Redesigning a minibinder against a DNA polymerase beta-like domain

The target was a DNA polymerase beta-like N-terminal domain-containing protein from Dehalococcoidia, possibly just one domain of it. Its site was mostly helical and rich in arginine and lysine, with some glutamates, an exposed phenylalanine and a glycine-containing loop.

Target sequence: MENAAVAQVFRDLADVLERKKENPFKIRSYRRAAETIEVLPVQLEQVVSEGRLRELPGVGEAIARKITEILTTGRLQKLEELRAEMSGK

Starting binder: QDFDEKFVGFREFEDEKYTFEMEVFLETSEKEEFYEINLDAYDKKTGEFIATINKRIDVKDVKMTDEKMEEIFKNLIKEFLKKQ

Predicted complex (target, then binder):
Amino acid sequence: MENAAVAQVFRDLADVLERKKENPFKIRSYRRAAETIEVLPVQLEQVVSEGRLRELPGVGEAIARKITEILTTGRLQKLEELRAEMSGK
Amino acid sequence: QDFDEKFVGFREFEDEKYTFEMEVFLETSEKEEFYEINLDAYDKKTGEFIATINKRIDVKDVKMTDEKMEEIFKNLIKEFLKKQ
């Protein structure tokens, strides 16, 4: 999966959270993760294989687990749940 | 495992060389509850990212007060500086 596609998942997550008026630091954390991933000079999958995700700016354990989910499944369950909630309203 | 992230606190400090920011989130799932702590360091003059230090602390191991967050912040800055 291309780094830009993974970064877009985090931007989409931040956008949904912003529409729900979530905490600004939470929204910022996802946008920072997207920026970090998009400008990464190596494939994100290589960083995962080297066990170095948590050395990236803005990437802690929770975001690293989300990255791994996206890379292994092509999806992020949290984002799909939030989108379903928004569609029902 | 699906985690809900709740913002807990933010600290920042700068000196002549660096800008430091620390964020604390409470991460919760059906099976786990822990604080996620991220310290980011930037070059003060250029604004460029230098390094991050991230830590996990189980909720049972700490009372996450403002005073505790300040203590953690100072300790993480020291850890960063030792690596420089």

Every structure and binding effect described here was computed, not measured. The 84-residue binder faced the site with four strands and their loops. Each mutant was compared with the parent, the best design up to that point. Substitutions are always in the binder, and target residues are labelled as such.

The first mutant combined Q1W and F3S. Q1 had no steady contact, while F3 lay against target R65. As I read the prediction, the pair was a loss for binding. W1 reached target E69, but S3 only grazed target K78, so giving up the ring beside R65 may have been the cost.

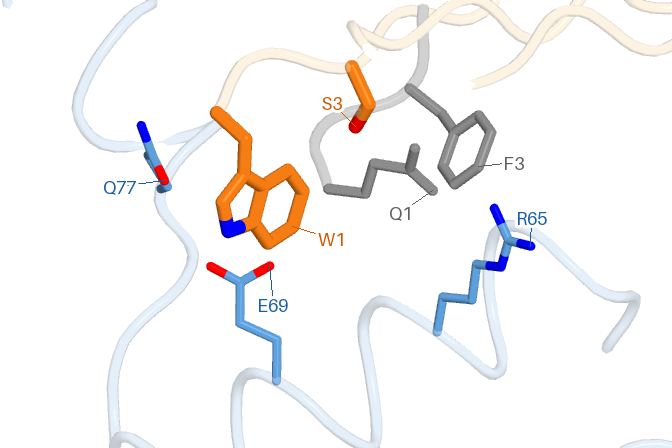
F3S and Q1W near target R65, E69 and Q77, with old side chains gray, new ones orange and target residues blue. The close-ups each come from a single predicted structure, whose polar contacts are dashed; the text goes by what most predictions agree on, which may be fewer bonds.

Next came D2P and R56Q. D2 brushed target K78, and R56 formed a salt bridge with target E61 while sitting near the like-charged target R65. Introduced together, they severely compromised predicted affinity. No reliable bound structure emerged, leaving the cause open.

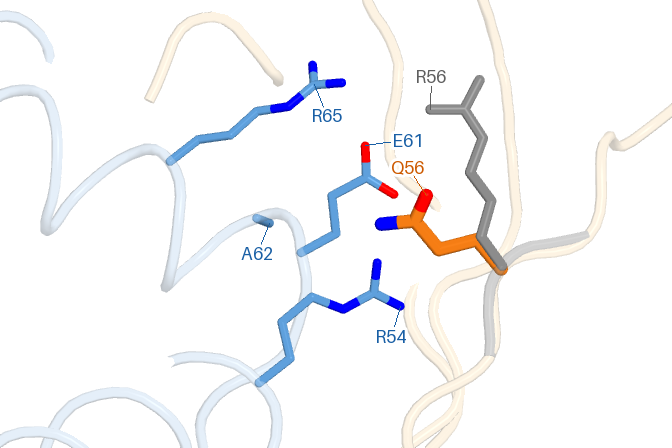
R56Q overlaid on the parent's pose, with target R54, E61, A62 and R65.

F7Q and F49V replaced rings resting on target N23 and F25, and on target P57, respectively. With these substitutions, expected affinity fell sharply. The mutant could not be placed with confidence; lost nonpolar surface was a plausible cause.

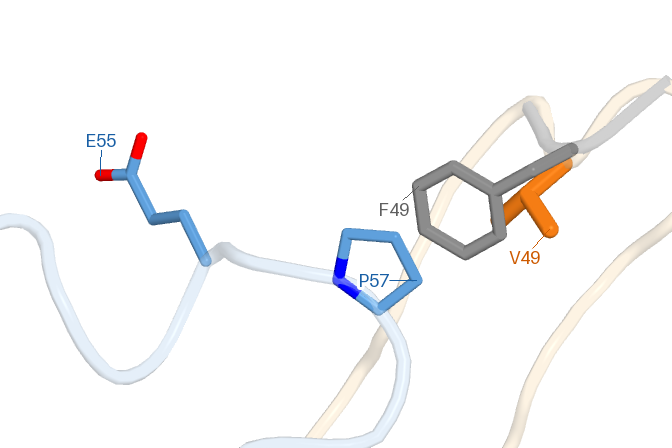
F49V overlaid on the parent's pose, with target E55 and P57.

F34M and F49Y changed the ring against target E61 and the one on target P57. The prediction was a large loss for binding. Without a dependable pose, neither substitution could be singled out.

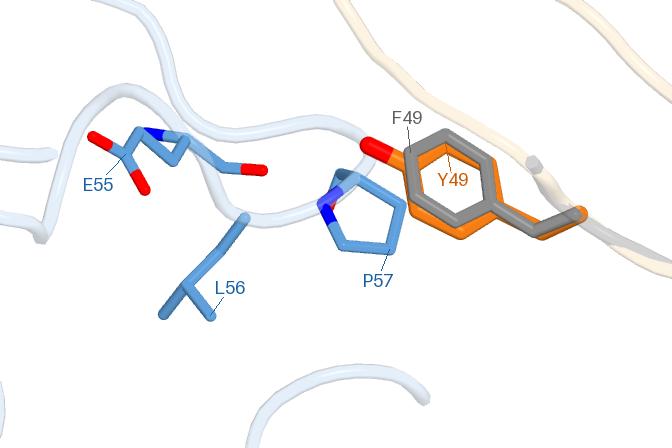
F49Y overlaid on the parent's pose, with target E55, L56 and P57.

F34A and R56Q altered two neighbours of target E61, the ring and the salt-bridging arginine. In the binder, they left modelled affinity badly compromised. The pose was again uncertain, perhaps because both contacts were removed at once.

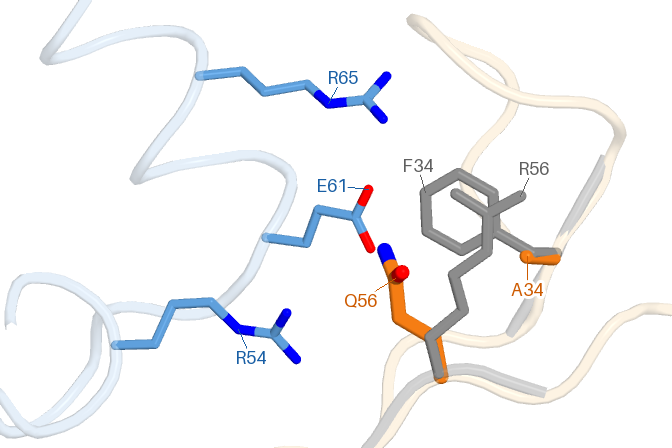
R56Q and F34A overlaid on the parent's pose, with target R54, E61 and R65.

E36H came with Y42Q. E36 lay against target G60 and E61 and hydrogen-bonded to the backbone of target E61 and A62; Y42 skimmed target R32. With this pair, predicted affinity dropped steeply, and no trustworthy pose remained. A carboxylate suits the exposed backbone NH groups at the start of a helix, and histidine probably filled that role poorly.

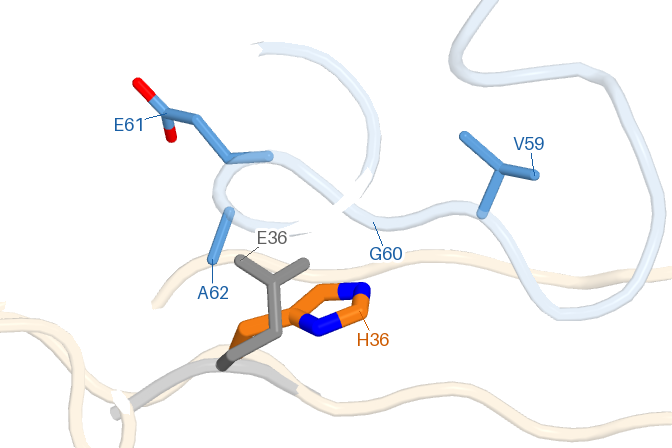
E36H beside target V59, G60, E61 and A62.

F34Y and F49I returned to the rings on target E61 and P57. I read this prediction as a large gain for binding. Y34 kept its contact with E61 and added a hydrogen bond to target R65, while I49 touched target R32 and P57. Binder E27 gained a salt bridge to R65, although D4 and E21 each lost one. The new hydroxyl was a likely contributor, though it was not tested alone. This mutant became the parent.

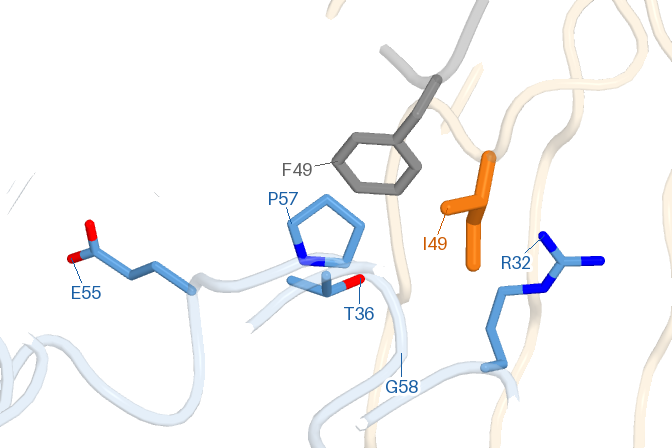
F49I among target R32, T36, E55, P57 and G58.

F3W and D40T changed the ring on target R65 and an aspartate that now just grazed target G58. Introduced into the parent, they improved predicted affinity. W3 stayed on R65, T40 brushed target R32, and I49 lost its contacts. The broader ring may have suited the arginine better, but the credit could not be divided. Both were carried forward.

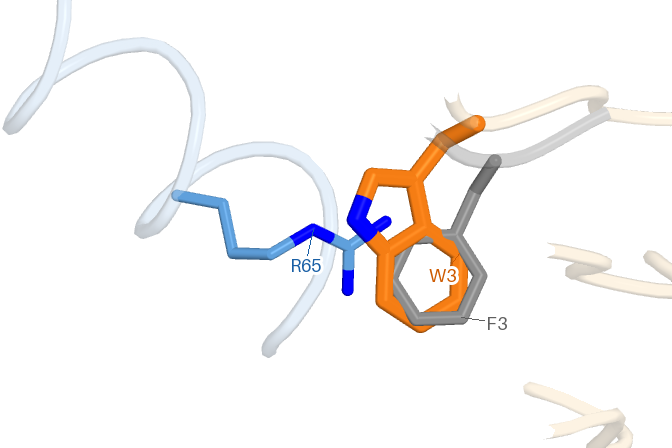
F3W beside target R65.

F10W was paired with N38Y. F10 rested on target F25, and N38 had no lasting contact. With both in place, expected affinity decreased greatly. W10 stayed on F25, and Y38 met target G58 and G60, hydrogen-bonding to the latter's backbone. Binder E36 lost contact with target A62, and Y42 a hydrogen bond to target R32. The added bulk may have disturbed the fit.

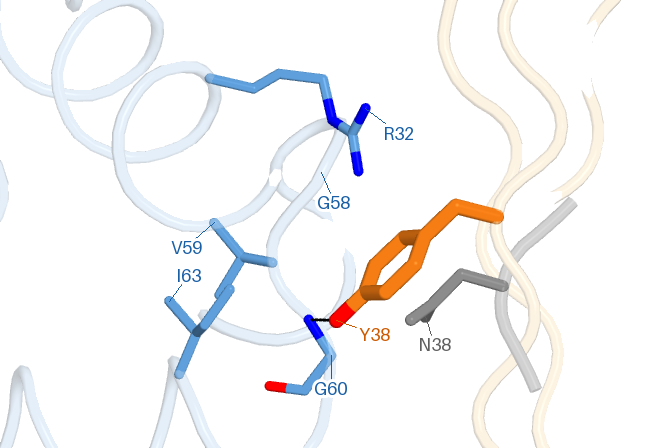
N38Y among target R32, G58, V59, G60 and I63.

E21M and R56Y replaced the salt-bridge partners of target R28 and E61. The calculation made this a heavy loss for binding. No credible complex was found, possibly because two charge pairs went together.

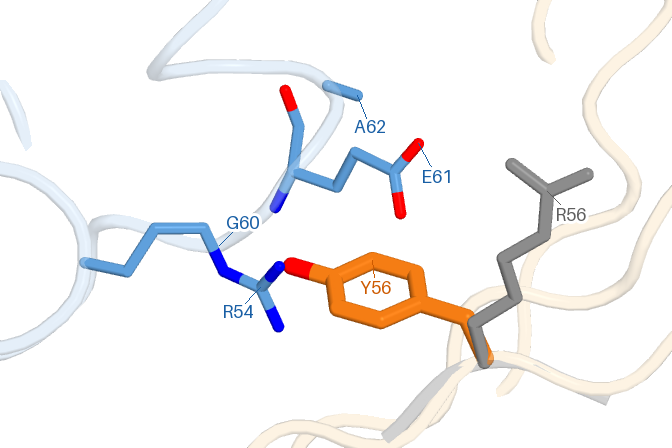
R56Y overlaid on the parent's pose, with target R54, G60, E61 and A62.

I49F and N54H followed. I49 no longer had a steady contact; N54 lay on target G60 and hydrogen-bonded to target R54 and the backbone of target E61. Together, the substitutions improved modelled affinity. The restored F49 covered target P57 again, while H54 lay against R54 and G60 and hydrogen-bonded to the backbone of target R54 and V59. Either could have helped, since rings pack well on proline and histidine offers both a flat face and polar nitrogens. This mutant became the parent.

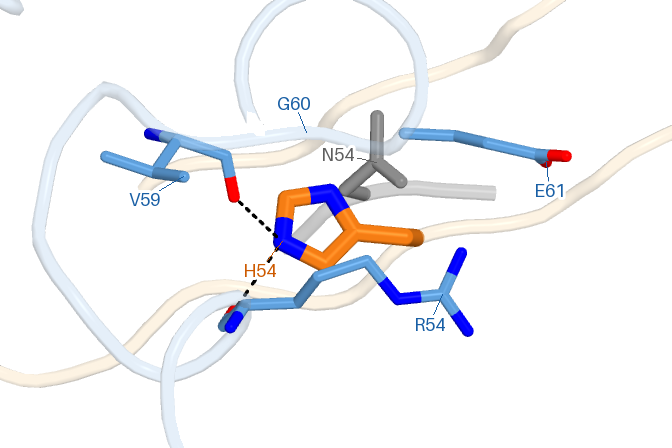
N54H with target R54, V59, G60 and E61.

W3I and T52F changed the residues lying on target R65 and E55. With them, predicted affinity decreased sharply. I3 still touched R65 and F52 spread over target P57, G58 and V59, but binder E27 and Y34 lost their bonds to R65, and H54 one backbone hydrogen bond. The new packing apparently did not repay those losses.

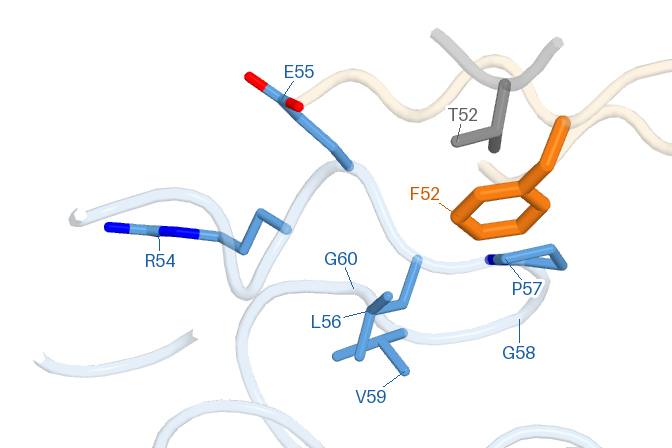
T52F along the target stretch from R54 to G60.

Y34H and H54W replaced the tyrosine spanning target E61 and R65 and the histidine bonded to the backbone of target R54 and V59. To my eye, the prediction was a large loss for binding. H34 hydrogen-bonded only to E61, and W54 merely leaned on R54. Losing the three original hydrogen bonds probably mattered.

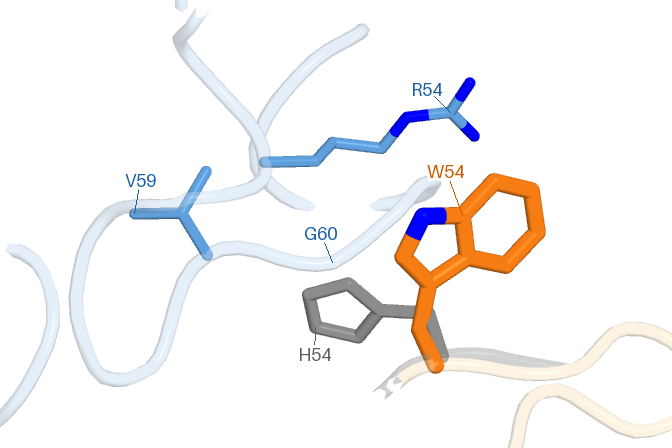
H54W near target R54, V59 and G60.

E21S and F49T changed a glutamate bridging target R28 and R32 and the ring on target P57. Once introduced, they compromised computed affinity. S21 scarcely reached R28, and T49 had no steady partner. Both small side chains seemed too short for these contacts.

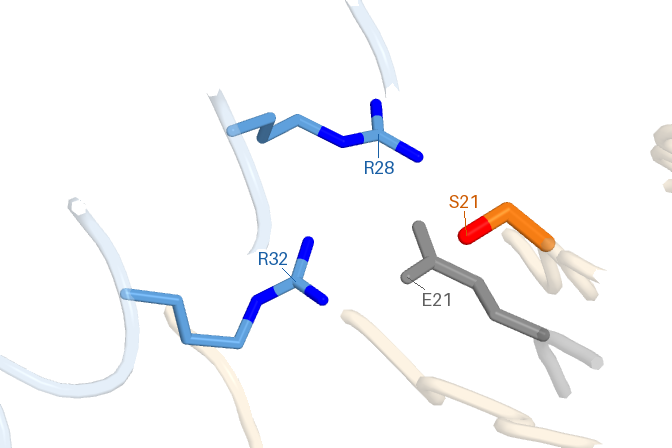
E21S near target R28 and R32.

D2H came with H54M. D2 sat near the like-charged target E81, and H54 lay on target R54 and G60, bonded to the nearby backbone. With this pair, affinity was expected to decrease. H2 brushed E81, and M54 lay along target G58, V59 and G60 without hydrogen bonds, suggesting that packing alone was a poor replacement.

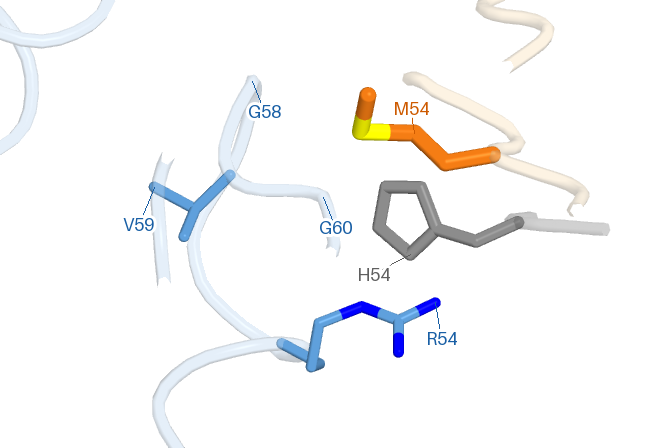
H54M with target R54, G58, V59 and G60.

E27Q and E36I replaced the glutamates bonded to target R65 and to the backbone of target E61 and A62. I took the prediction as a major loss for binding. No convincing pose was obtained. As with E36H, losing the backbone-binding carboxylate was a likely factor.

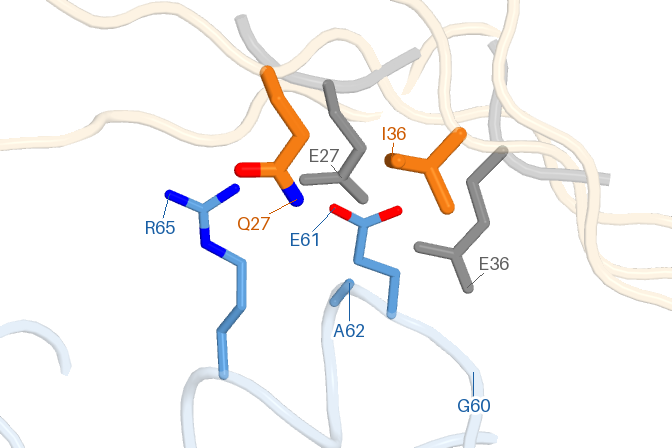
E36I and E27Q with target G60, E61, A62 and R65.

D2Q and R56N neutralized the aspartate near target E81 and the arginine paired with target E61. Introduced into the parent, they left predicted affinity about conserved. Q2 grazed target Q77 and E81, and N56 just reached E61. Either the salt bridge was dispensable here, or relief of the repulsion offset its loss. The parent was kept.

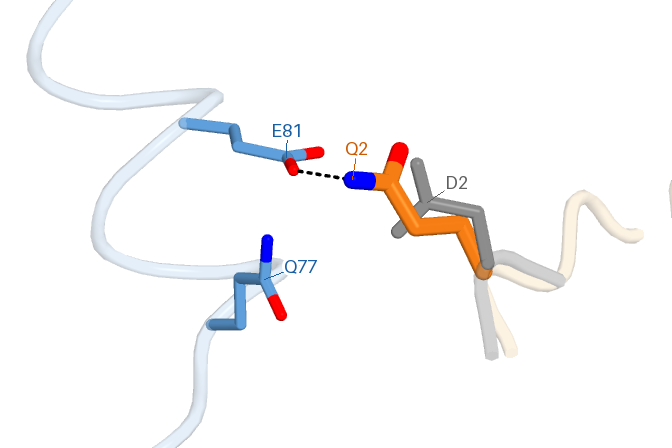
D2Q near target Q77 and E81.

F7L and R56E changed the ring on target N23 and F25 and the arginine bridging to target E61. With these, expected affinity decreased greatly. L7 touched only F25, while E56 paired with target R54 but lay against E61. Binder E5 lost its backbone hydrogen bond to target K26, and E21 and E23 each lost a salt bridge, although E5 gained two. The smaller side chain or the adjacent negative charges may have shifted the fit.

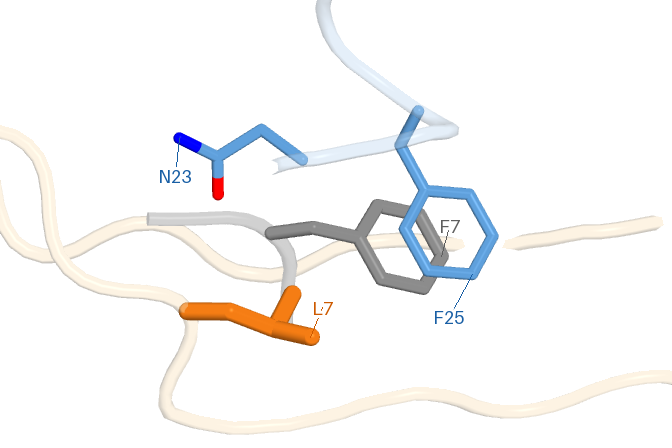
F7L beside target N23 and F25.

The best design was the parent produced by I49F and N54H. It differed from the start by F3W, F34Y, D40T and N54H, and was predicted to bind far better, with a confidently modelled interface.

Final binder: QDWDEKFVGFREFEDEKYTFEMEVFLETSEKEEYYEINLTAYDKKTGEFIATIHKRIDVKDVKMTDEKMEEIFKNLIKEFLKKQ

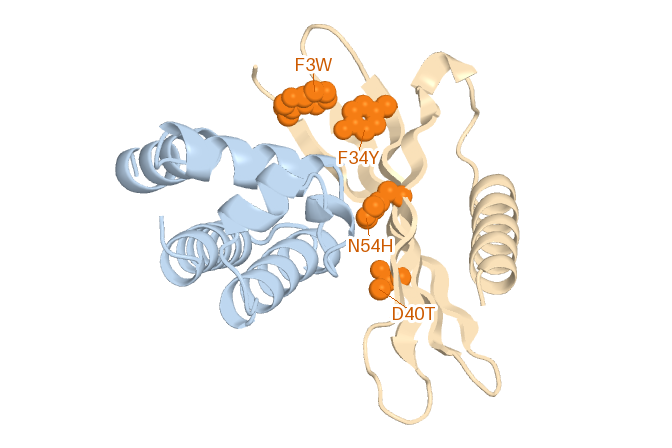
The final complex, with the target pale blue, the binder pale orange and side chains that differ from the start as orange spheres.

Although substitutions were only tested in pairs, the predictions favored a consistent arrangement. Binder glutamates met the target's basic residues: E5 with K66, E21 with R28 and R32, E23 with R28, and E27 with R65. Binder rings covered exposed surfaces: F7 and F10 on target F25, W3 on target R65, and F49 on target P57, where isoleucine was also tolerated. Around the target's glycine loop and the following helix, the predictions favored side chains that both pack and hydrogen-bond, namely E36 and H54 at the backbone and Y34 across target E61 and R65.

They disfavored mutants that shrank the rings at binder positions 3, 7 or 34, removed the carboxylates at 21 or 36, replaced H54 with methionine or tryptophan, or put bulky aromatics at 38 or 52. Position 56 tolerated asparagine alongside D2Q, but the mutant with an acid there, next to target E61, fared poorly.